# Fitting an antibody to a muconolactone isomerase

The surface this antibody covers is a patchwork of helices, loops and a stretch of strand, mixing hydrophobic side chains with charges and exposed backbone. It belongs to a muconolactone Delta-isomerase family protein from Corynebacterium.

Target sequence: MSTWLIRITIEFPAGIDPEVRADRLARVREQVQSWPCAAVWQVAGGLDLVAVVTADDPQLLLGGLPAGSWLDVSVEAMVGL

Starting antibody Fv: VH: EVQLQQSGPELVKPGASVKISCKASGYTFTSYRLNWVKQSPEKSLEWIGEMVPVNGLTTYNQNFKAKATLTVDQSSSTAYMQLKSLTSEDSAVYYCARPNGSLFTPRNYGFDVWGTGTTVTVSS VL: DIQMTQSPASLSASVGATVTITCRTSENIYGELAWYQQRQGKSPQLLVYAADNLEDGVPSRFSGSGSGTQYSLKINSLQSEDVARYYCQHTFDEPYTFGGGTQLEIK

In silico complex, binder last:
């Protein structure tokens, strides 16, 4: 099992319908909160999420996230000090 | 080279089922979502649904939920679509298609790789 | 579902002309729109994504524009190889619906 830093970047267009915005945020947050052994933080002042997970293949976790131009993901392998 | 190679044409009778294959090569199959599209003279292009090969998650257009079943075999990098209870309205060309964003770059803006197409003809 | 109204249904123009194909959506899709070209007997090919980004390898005489509920594909300096059927598609929310298509011919 490896440790991964996952950053989820969320950028909505100006003037997005509040109900669409709320639904999209809820779908992302519900998915990320379901991740096993994940601790999740929201970057203060924004919408971005940061999680540290232990998994063999982080793609299994990413496969549950919605697709869309408003969402991006970065994954970095972590090593202990 | 990135390719989606589909199975050959099918001539089938009403009421039967057919299973279409889509074999991926030249990219990491489990890193991308895969979509299916129907092309018919009457309705042009219709999105059928999406498969996420790495975990088997599927999302269907409601109009196809009773008609189509999407499956995957990760070990062979092959996706499948089964169409059941065929009628003449199911006669069409069917495509698999990959979005231009991976699971790591889920900014999906369009399908940049299309399969070779599979013609299904349902005899009267 | 988001309805996609593409016009015109068919179009005939001379080599060297400039043509415009339009796509109107039933609700705001915030620029999440793609354009495809399908030559006879071939699979569709992506031309433009995110309304105005040209896919790599597509000639610069193609361009996309629009926002909100109205989008356009423009072909400058029409070439004989541009004879094809053109489709818009939104990628905003499932289902990812397509326009009805536009058949382009050379007269």

All structures and binding effects here are computed, and none is measured. Antibody residues are marked HC (heavy chain) or LC (light chain), and unmarked residues belong to the target. Numbering runs sequentially along each chain. Each variant is compared with the template, the best design so far.

## 1. HC Phe104 to Leu, HC Tyr109 to Arg

This variant is a better predicted binder and becomes the template. HC Phe104 rests against Gln59, Leu62 and Val75, whereas the smaller leucine meets Val73 and pairs with it through a backbone hydrogen bond. Less bulk may let the loop approach the strand. HC position 109 has no steady contact before or after, though that edit could still contribute.

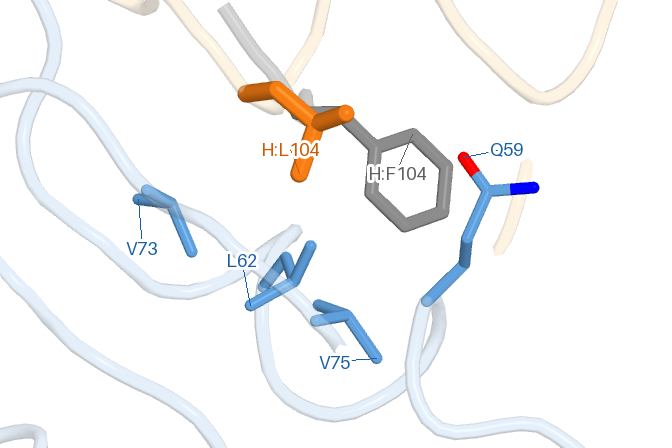
HC Phe104 to Leu near Gln59, Leu62, Val73 and Val75, with the old side chain gray, the new one orange and the target blue. In every panel, a dashed line is a polar contact in that particular model; the discussion ignores those that don't recur across predictions.

## 2. HC Arg33 to Asn, LC Tyr30 to Asn

The result is a far poorer predicted binder. In the template, HC Arg33 hydrogen-bonds to the Leu65 backbone and touches Ala67, while LC Tyr30 lies against Ile16 and bonds to the Asp17 backbone. Asparagine may be too short for either job, but the variant cannot be placed reliably, so its contacts are unknown.

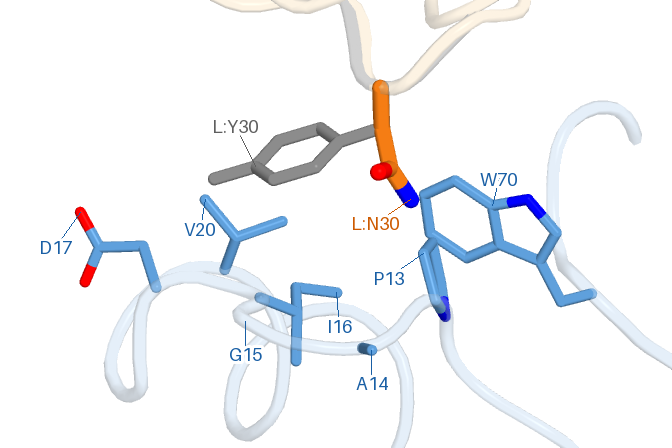
LC Tyr30 to Asn, laid onto the template's pose, near Pro13, Ile16 and Asp17.

## 3. HC Val52 to Gln, LC Phe92 to Val

These edits give a poorer predicted binder. HC Gln52 stays against Gly63 and adds a hydrogen bond to its backbone, but nearby HC Asn55 loses its bond to Leu60. LC Val92 only grazes the patch of Val20, Arg24 and Trp70 that the phenylalanine covers. The losses plausibly outweigh the new bond.

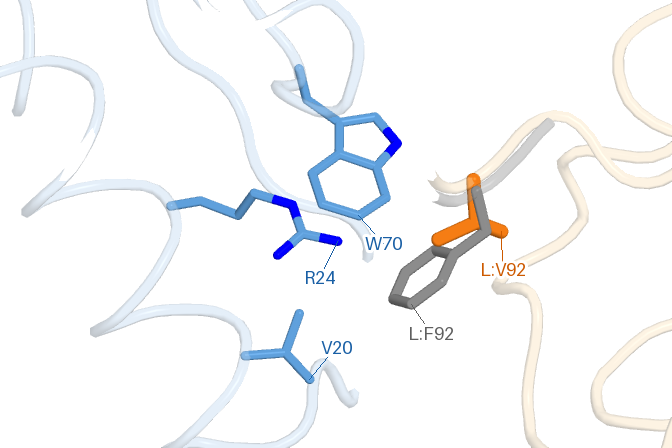
LC Phe92 to Val beside Val20, Arg24 and Trp70.

## 4. HC Val54 to Ala, LC Tyr96 to Phe

Together they make a far poorer predicted binder. HC Val54 fits against Gln59 and Leu60, while alanine scarcely reaches Leu60. LC Phe96 firms up a faint contact with Ala67, yet HC Leu103 leaves Gly63 and LC Glu32 loses its hydrogen bond to Trp70. Removing a few atoms seems to loosen a much wider area.

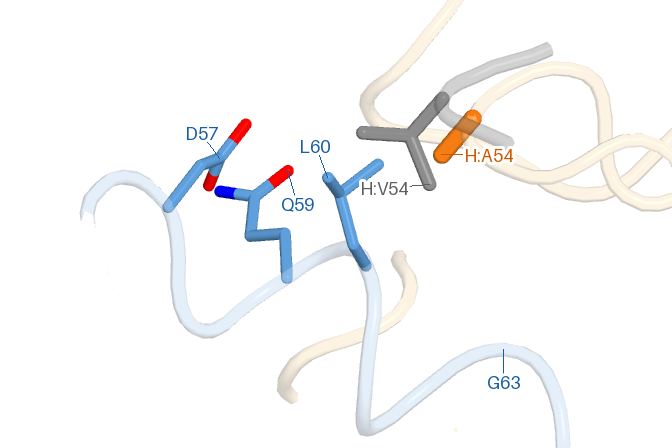
HC Val54 to Ala beside Gln59, Leu60 and Gly63.

## 5. HC Arg107 to Trp, LC Phe92 to Glu

Predicted binding is far poorer. HC Arg107 leans on Trp70, whereas its replacement meets Ser69. LC Glu92 forms a salt bridge with Arg24 but gives up the ring's contacts with Val20 and Trp70. LC Glu32 also lets go of Trp70, suggesting that a new charge pair cannot repay so much lost packing.

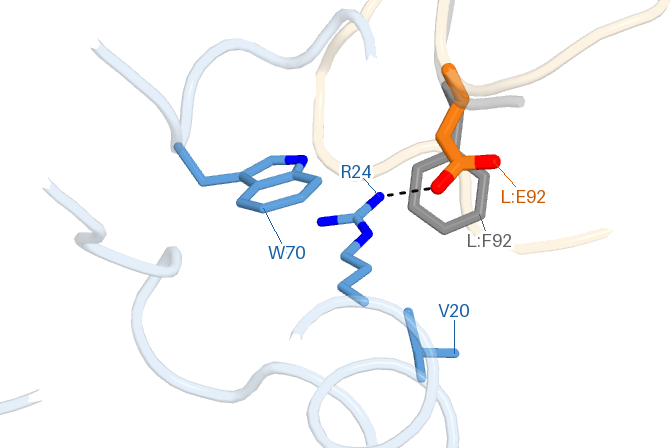
LC Phe92 to Glu beside Val20, Arg24 and Trp70.

## 6. HC Leu104 to Ile, LC Glu32 to Arg

The variant is a poorer predicted binder. HC Ile104 touches Leu62 and Val75 but lacks the backbone bond to Val73, perhaps because isoleucine branches closer to the main chain. LC position 32 switches from Trp70 to Ser69. New hydrogen bonds from the backbone of LC Thr91 and LC Phe92 to Ser69 apparently do not compensate.

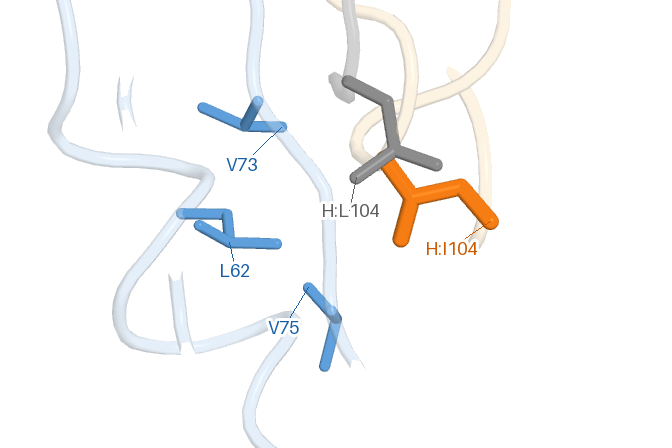
HC Leu104 to Ile among Leu62, Val73 and Val75.

## 7. HC Asn55 to Leu, LC Tyr30 to Trp

A far poorer predicted binder results. Both edits exchange a hydrogen bond to the target's backbone for nonpolar contact. HC Leu55 touches Leu60 and Gly63 but cannot make asparagine's bond, and LC Trp30 sits on Pro13, away from Ile16 and Asp17. HC Leu104 also loses Val73, so the cost may have several sources.

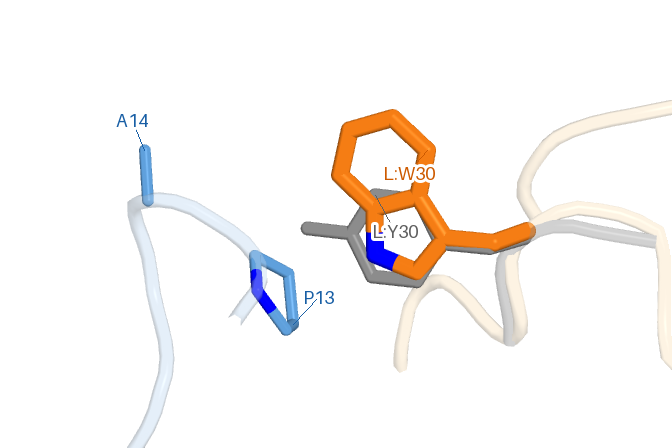
LC Tyr30 to Trp near Pro13 and Ala14, with the template laid onto the variant's pose.

## 8. HC Val54 to Met, LC Asp93 to Gly

This pair also yields a far poorer predicted binder. HC Met54 keeps valine's contacts with Gln59 and Leu60. LC Asp93, however, forms salt bridges with Arg24 and Arg27, and glycine has no side chain to offer them. The missing charge is the likelier cause, although methionine's extra length may matter too.

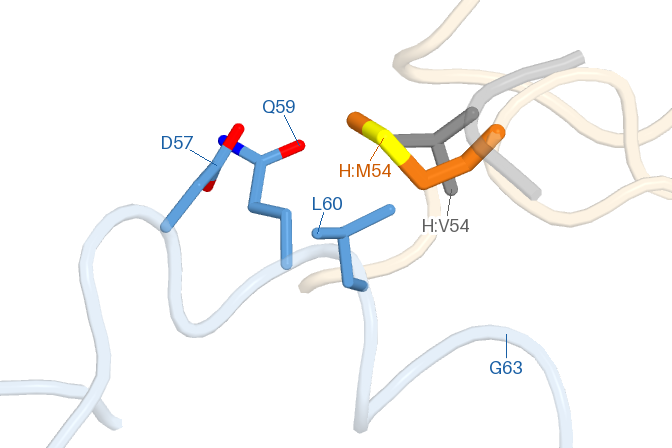
HC Val54 to Met beside Gln59, Leu60 and Gly63.

## 9. LC Asp93 to Asn, LC Glu94 to Ile

The edits leave a poorer predicted binder. LC Asn93 has nearly the shape of aspartate but no charge, and the salt bridges to Arg24 and Arg27 dwindle to a brush with Arg24. LC position 94 has no stable contact in either form, which again points to the charge at LC position 93.

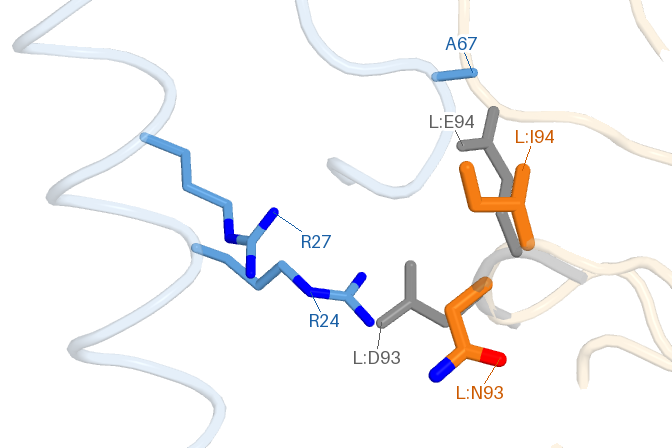
LC Asp93 to Asn and LC Glu94 to Ile near Arg24, Arg27 and Ala67.

## 10. HC Leu57 to Lys, HC Leu104 to Ile

Here the prediction is a far poorer binder. Either residue at HC position 57 merely skims Gly63 and Gly64. HC Ile104 again lacks the backbone bond to Val73, and this time makes only glancing contacts. HC Arg107 and LC Glu32 both release Trp70. Isoleucine looks ill suited, though it is never tested alone.

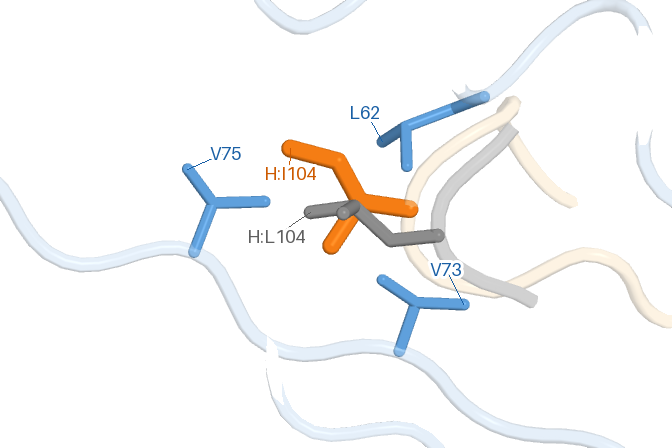
HC Leu104 to Ile with Leu62, Val73 and Val75.

## 11. LC Phe92 to Glu, LC Glu94 to Met

This combination is a poorer predicted binder. As in variant 5, LC Glu92 gains a salt bridge to Arg24 while losing Val20 and Trp70. LC Met94, like the glutamate it replaces, finds no lasting partner. The partly hydrophobic patch appears to suit phenylalanine better than an acid.

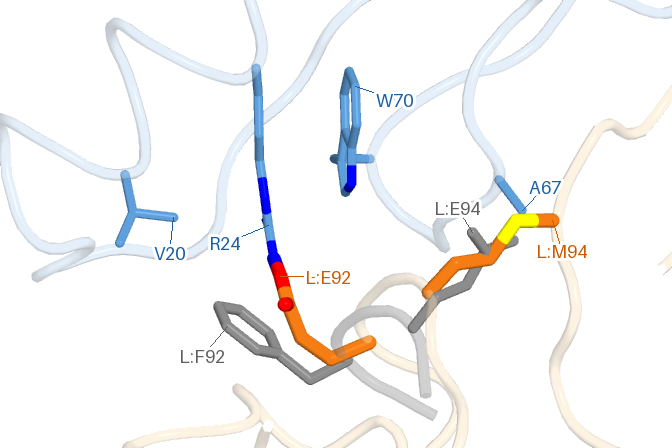
LC Phe92 to Glu and LC Glu94 to Met near Val20, Arg24, Ala67 and Trp70.

## 12. LC Tyr30 to Lys, LC Glu32 to Lys

The variant is a better predicted binder, and both lysines enter the template. The antibody shifts on the target: LC position 30 moves from Ile16 and Asp17 to Pro13, and LC position 32 from Trp70 to Ser69. HC Arg33 gains a hydrogen bond to the Leu62 backbone, while HC Leu103 and HC Leu104 settle against Gln59.

HC Leu104 loses its bond to Val73, so that bond is dispensable in this pose. Neither lysine forms a salt bridge, suggesting that the benefit lies in the overall fit.

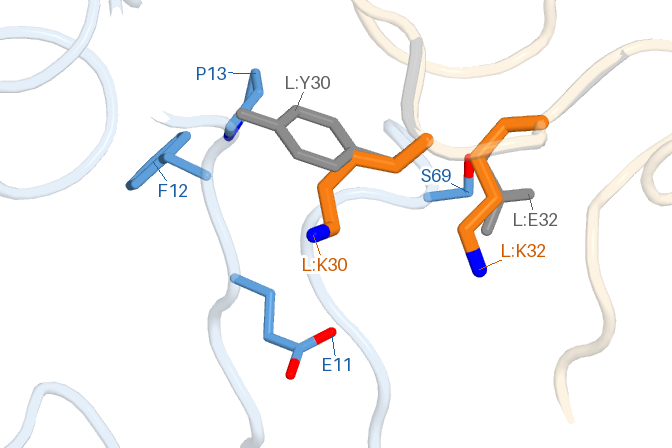
LC Tyr30 to Lys and LC Glu32 to Lys near Pro13 and Ser69, with the template laid onto the variant's pose.

## 13. LC Lys32 to Arg, LC Phe92 to His

Against the new template, this is a far poorer predicted binder. LC Arg32 touches Ser69 just as lysine does. LC His92 adds hydrogen bonds to Ser69 but abandons Pro13 and Trp70, which the phenylalanine now contacts. Once more, polar gains seem unable to replace that ring's hydrophobic packing.

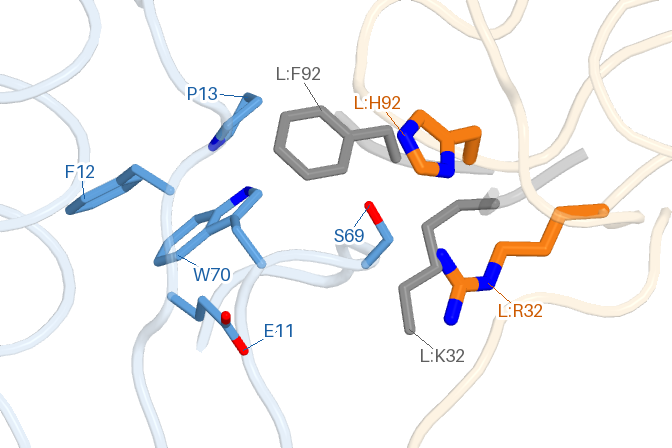
LC Lys32 to Arg and LC Phe92 to His near Pro13, Ser69 and Trp70.

## 14. LC Lys30 to Thr, LC Thr91 to His

These edits produce a better predicted binder and are carried forward. LC Thr30 still meets Pro13, and LC His91 keeps the same hydrogen bonds from its backbone to Ser69, so the local contacts do not explain the gain. Farther away, HC Val54 regains Gln59 and HC Leu104 reaches Pro58, which may reflect a snugger fit.

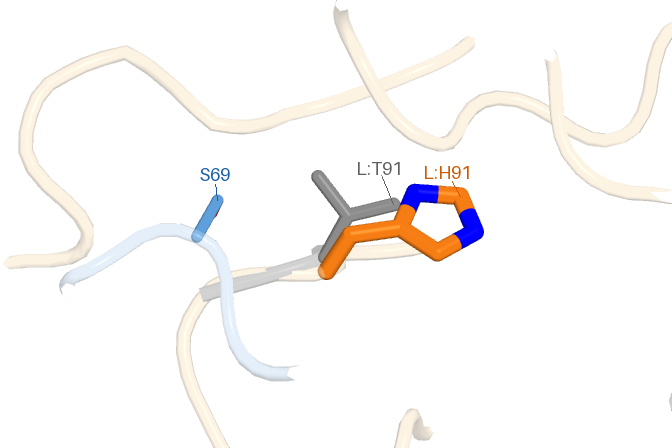
LC Thr91 to His beside Ser69.

## 15. HC Pro106 to Gly, LC Asp93 to Arg

The outcome is a far poorer predicted binder, with no dependable placement on the target. In the template, HC Pro106 rests on Val73, and LC Asp93 pairs with Arg24 and hydrogen-bonds to Trp70. Glycine probably slackens the heavy-chain loop, while arginine would bring a positive charge up against Arg24.

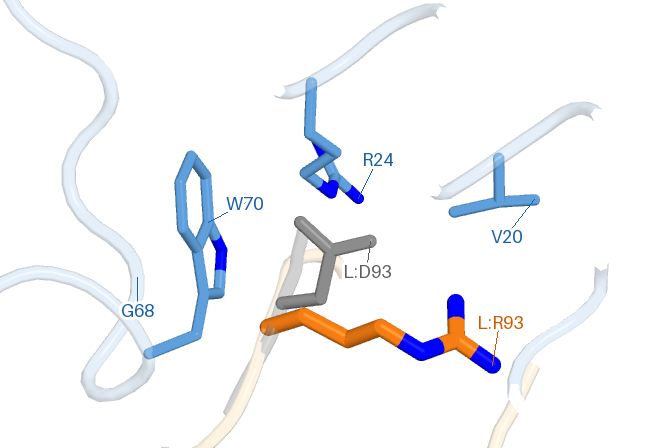
LC Asp93 to Arg near Val20, Arg24, Gly68 and Trp70.

## What this target wants

The best design overall is variant 14, a far better predicted binder than the start. Its net edits are HC Phe104 to Leu, HC Tyr109 to Arg, LC Tyr30 to Thr, LC Glu32 to Lys and LC Thr91 to His.

Final sequences: VH: EVQLQQSGPELVKPGASVKISCKASGYTFTSYRLNWVKQSPEKSLEWIGEMVPVNGLTTYNQNFKAKATLTVDQSSSTAYMQLKSLTSEDSAVYYCARPNGSLLTPRNRGFDVWGTGTTVTVSS VL: DIQMTQSPASLSASVGATVTITCRTSENITGKLAWYQQRQGKSPQLLVYAADNLEDGVPSRFSGSGSGTQYSLKINSLQSEDVARYYCQHHFDEPYTFGGGTQLEIK

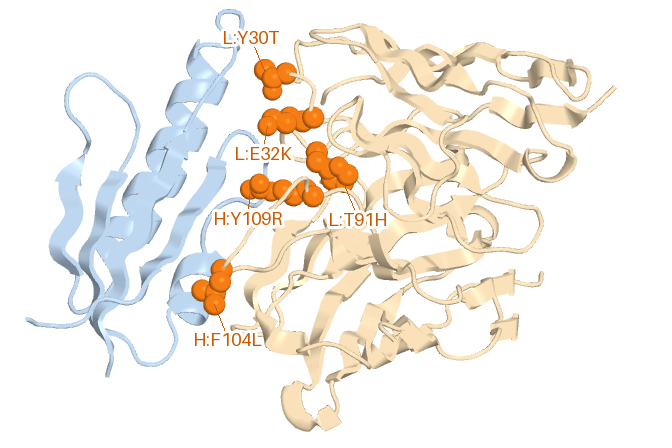
The final complex, with the target pale blue, the antibody pale orange and side chains that differ from the start as orange spheres.

Because the edits come in pairs, preferences at single positions are inferences. On the light chain, the predictions favor a hydrophobic ring at LC position 92, against Pro13 and Trp70, and an acid at LC position 93, facing Arg24. In the final model, LC Glu94 also pairs with Arg27, and the backbone of LC His91 holds Ser69. Threonine at LC position 30 and lysine at LC position 32 suit this pose.

On the heavy chain, they favor medium-sized nonpolar side chains along the helix from Pro58 to Gly63: HC Val52, HC Val54, HC Leu103 and HC Leu104. HC Pro106 covers Val73 on the strand. Hydrogen-bond donors serve the exposed backbone, with HC Arg33 reaching Leu62 and Leu65, HC Asn55 reaching Leu60, and HC Arg109, initially without a partner, reaching Ala67, Gly68 and Leu71.

The predictions argue against small or polar residues at LC position 92, removing or reversing the charge of LC Asp93, arginine at LC position 32 and isoleucine at HC position 104. They also disfavor resizing HC Val54 or giving up the hydrogen bonds of HC Arg33 and HC Asn55.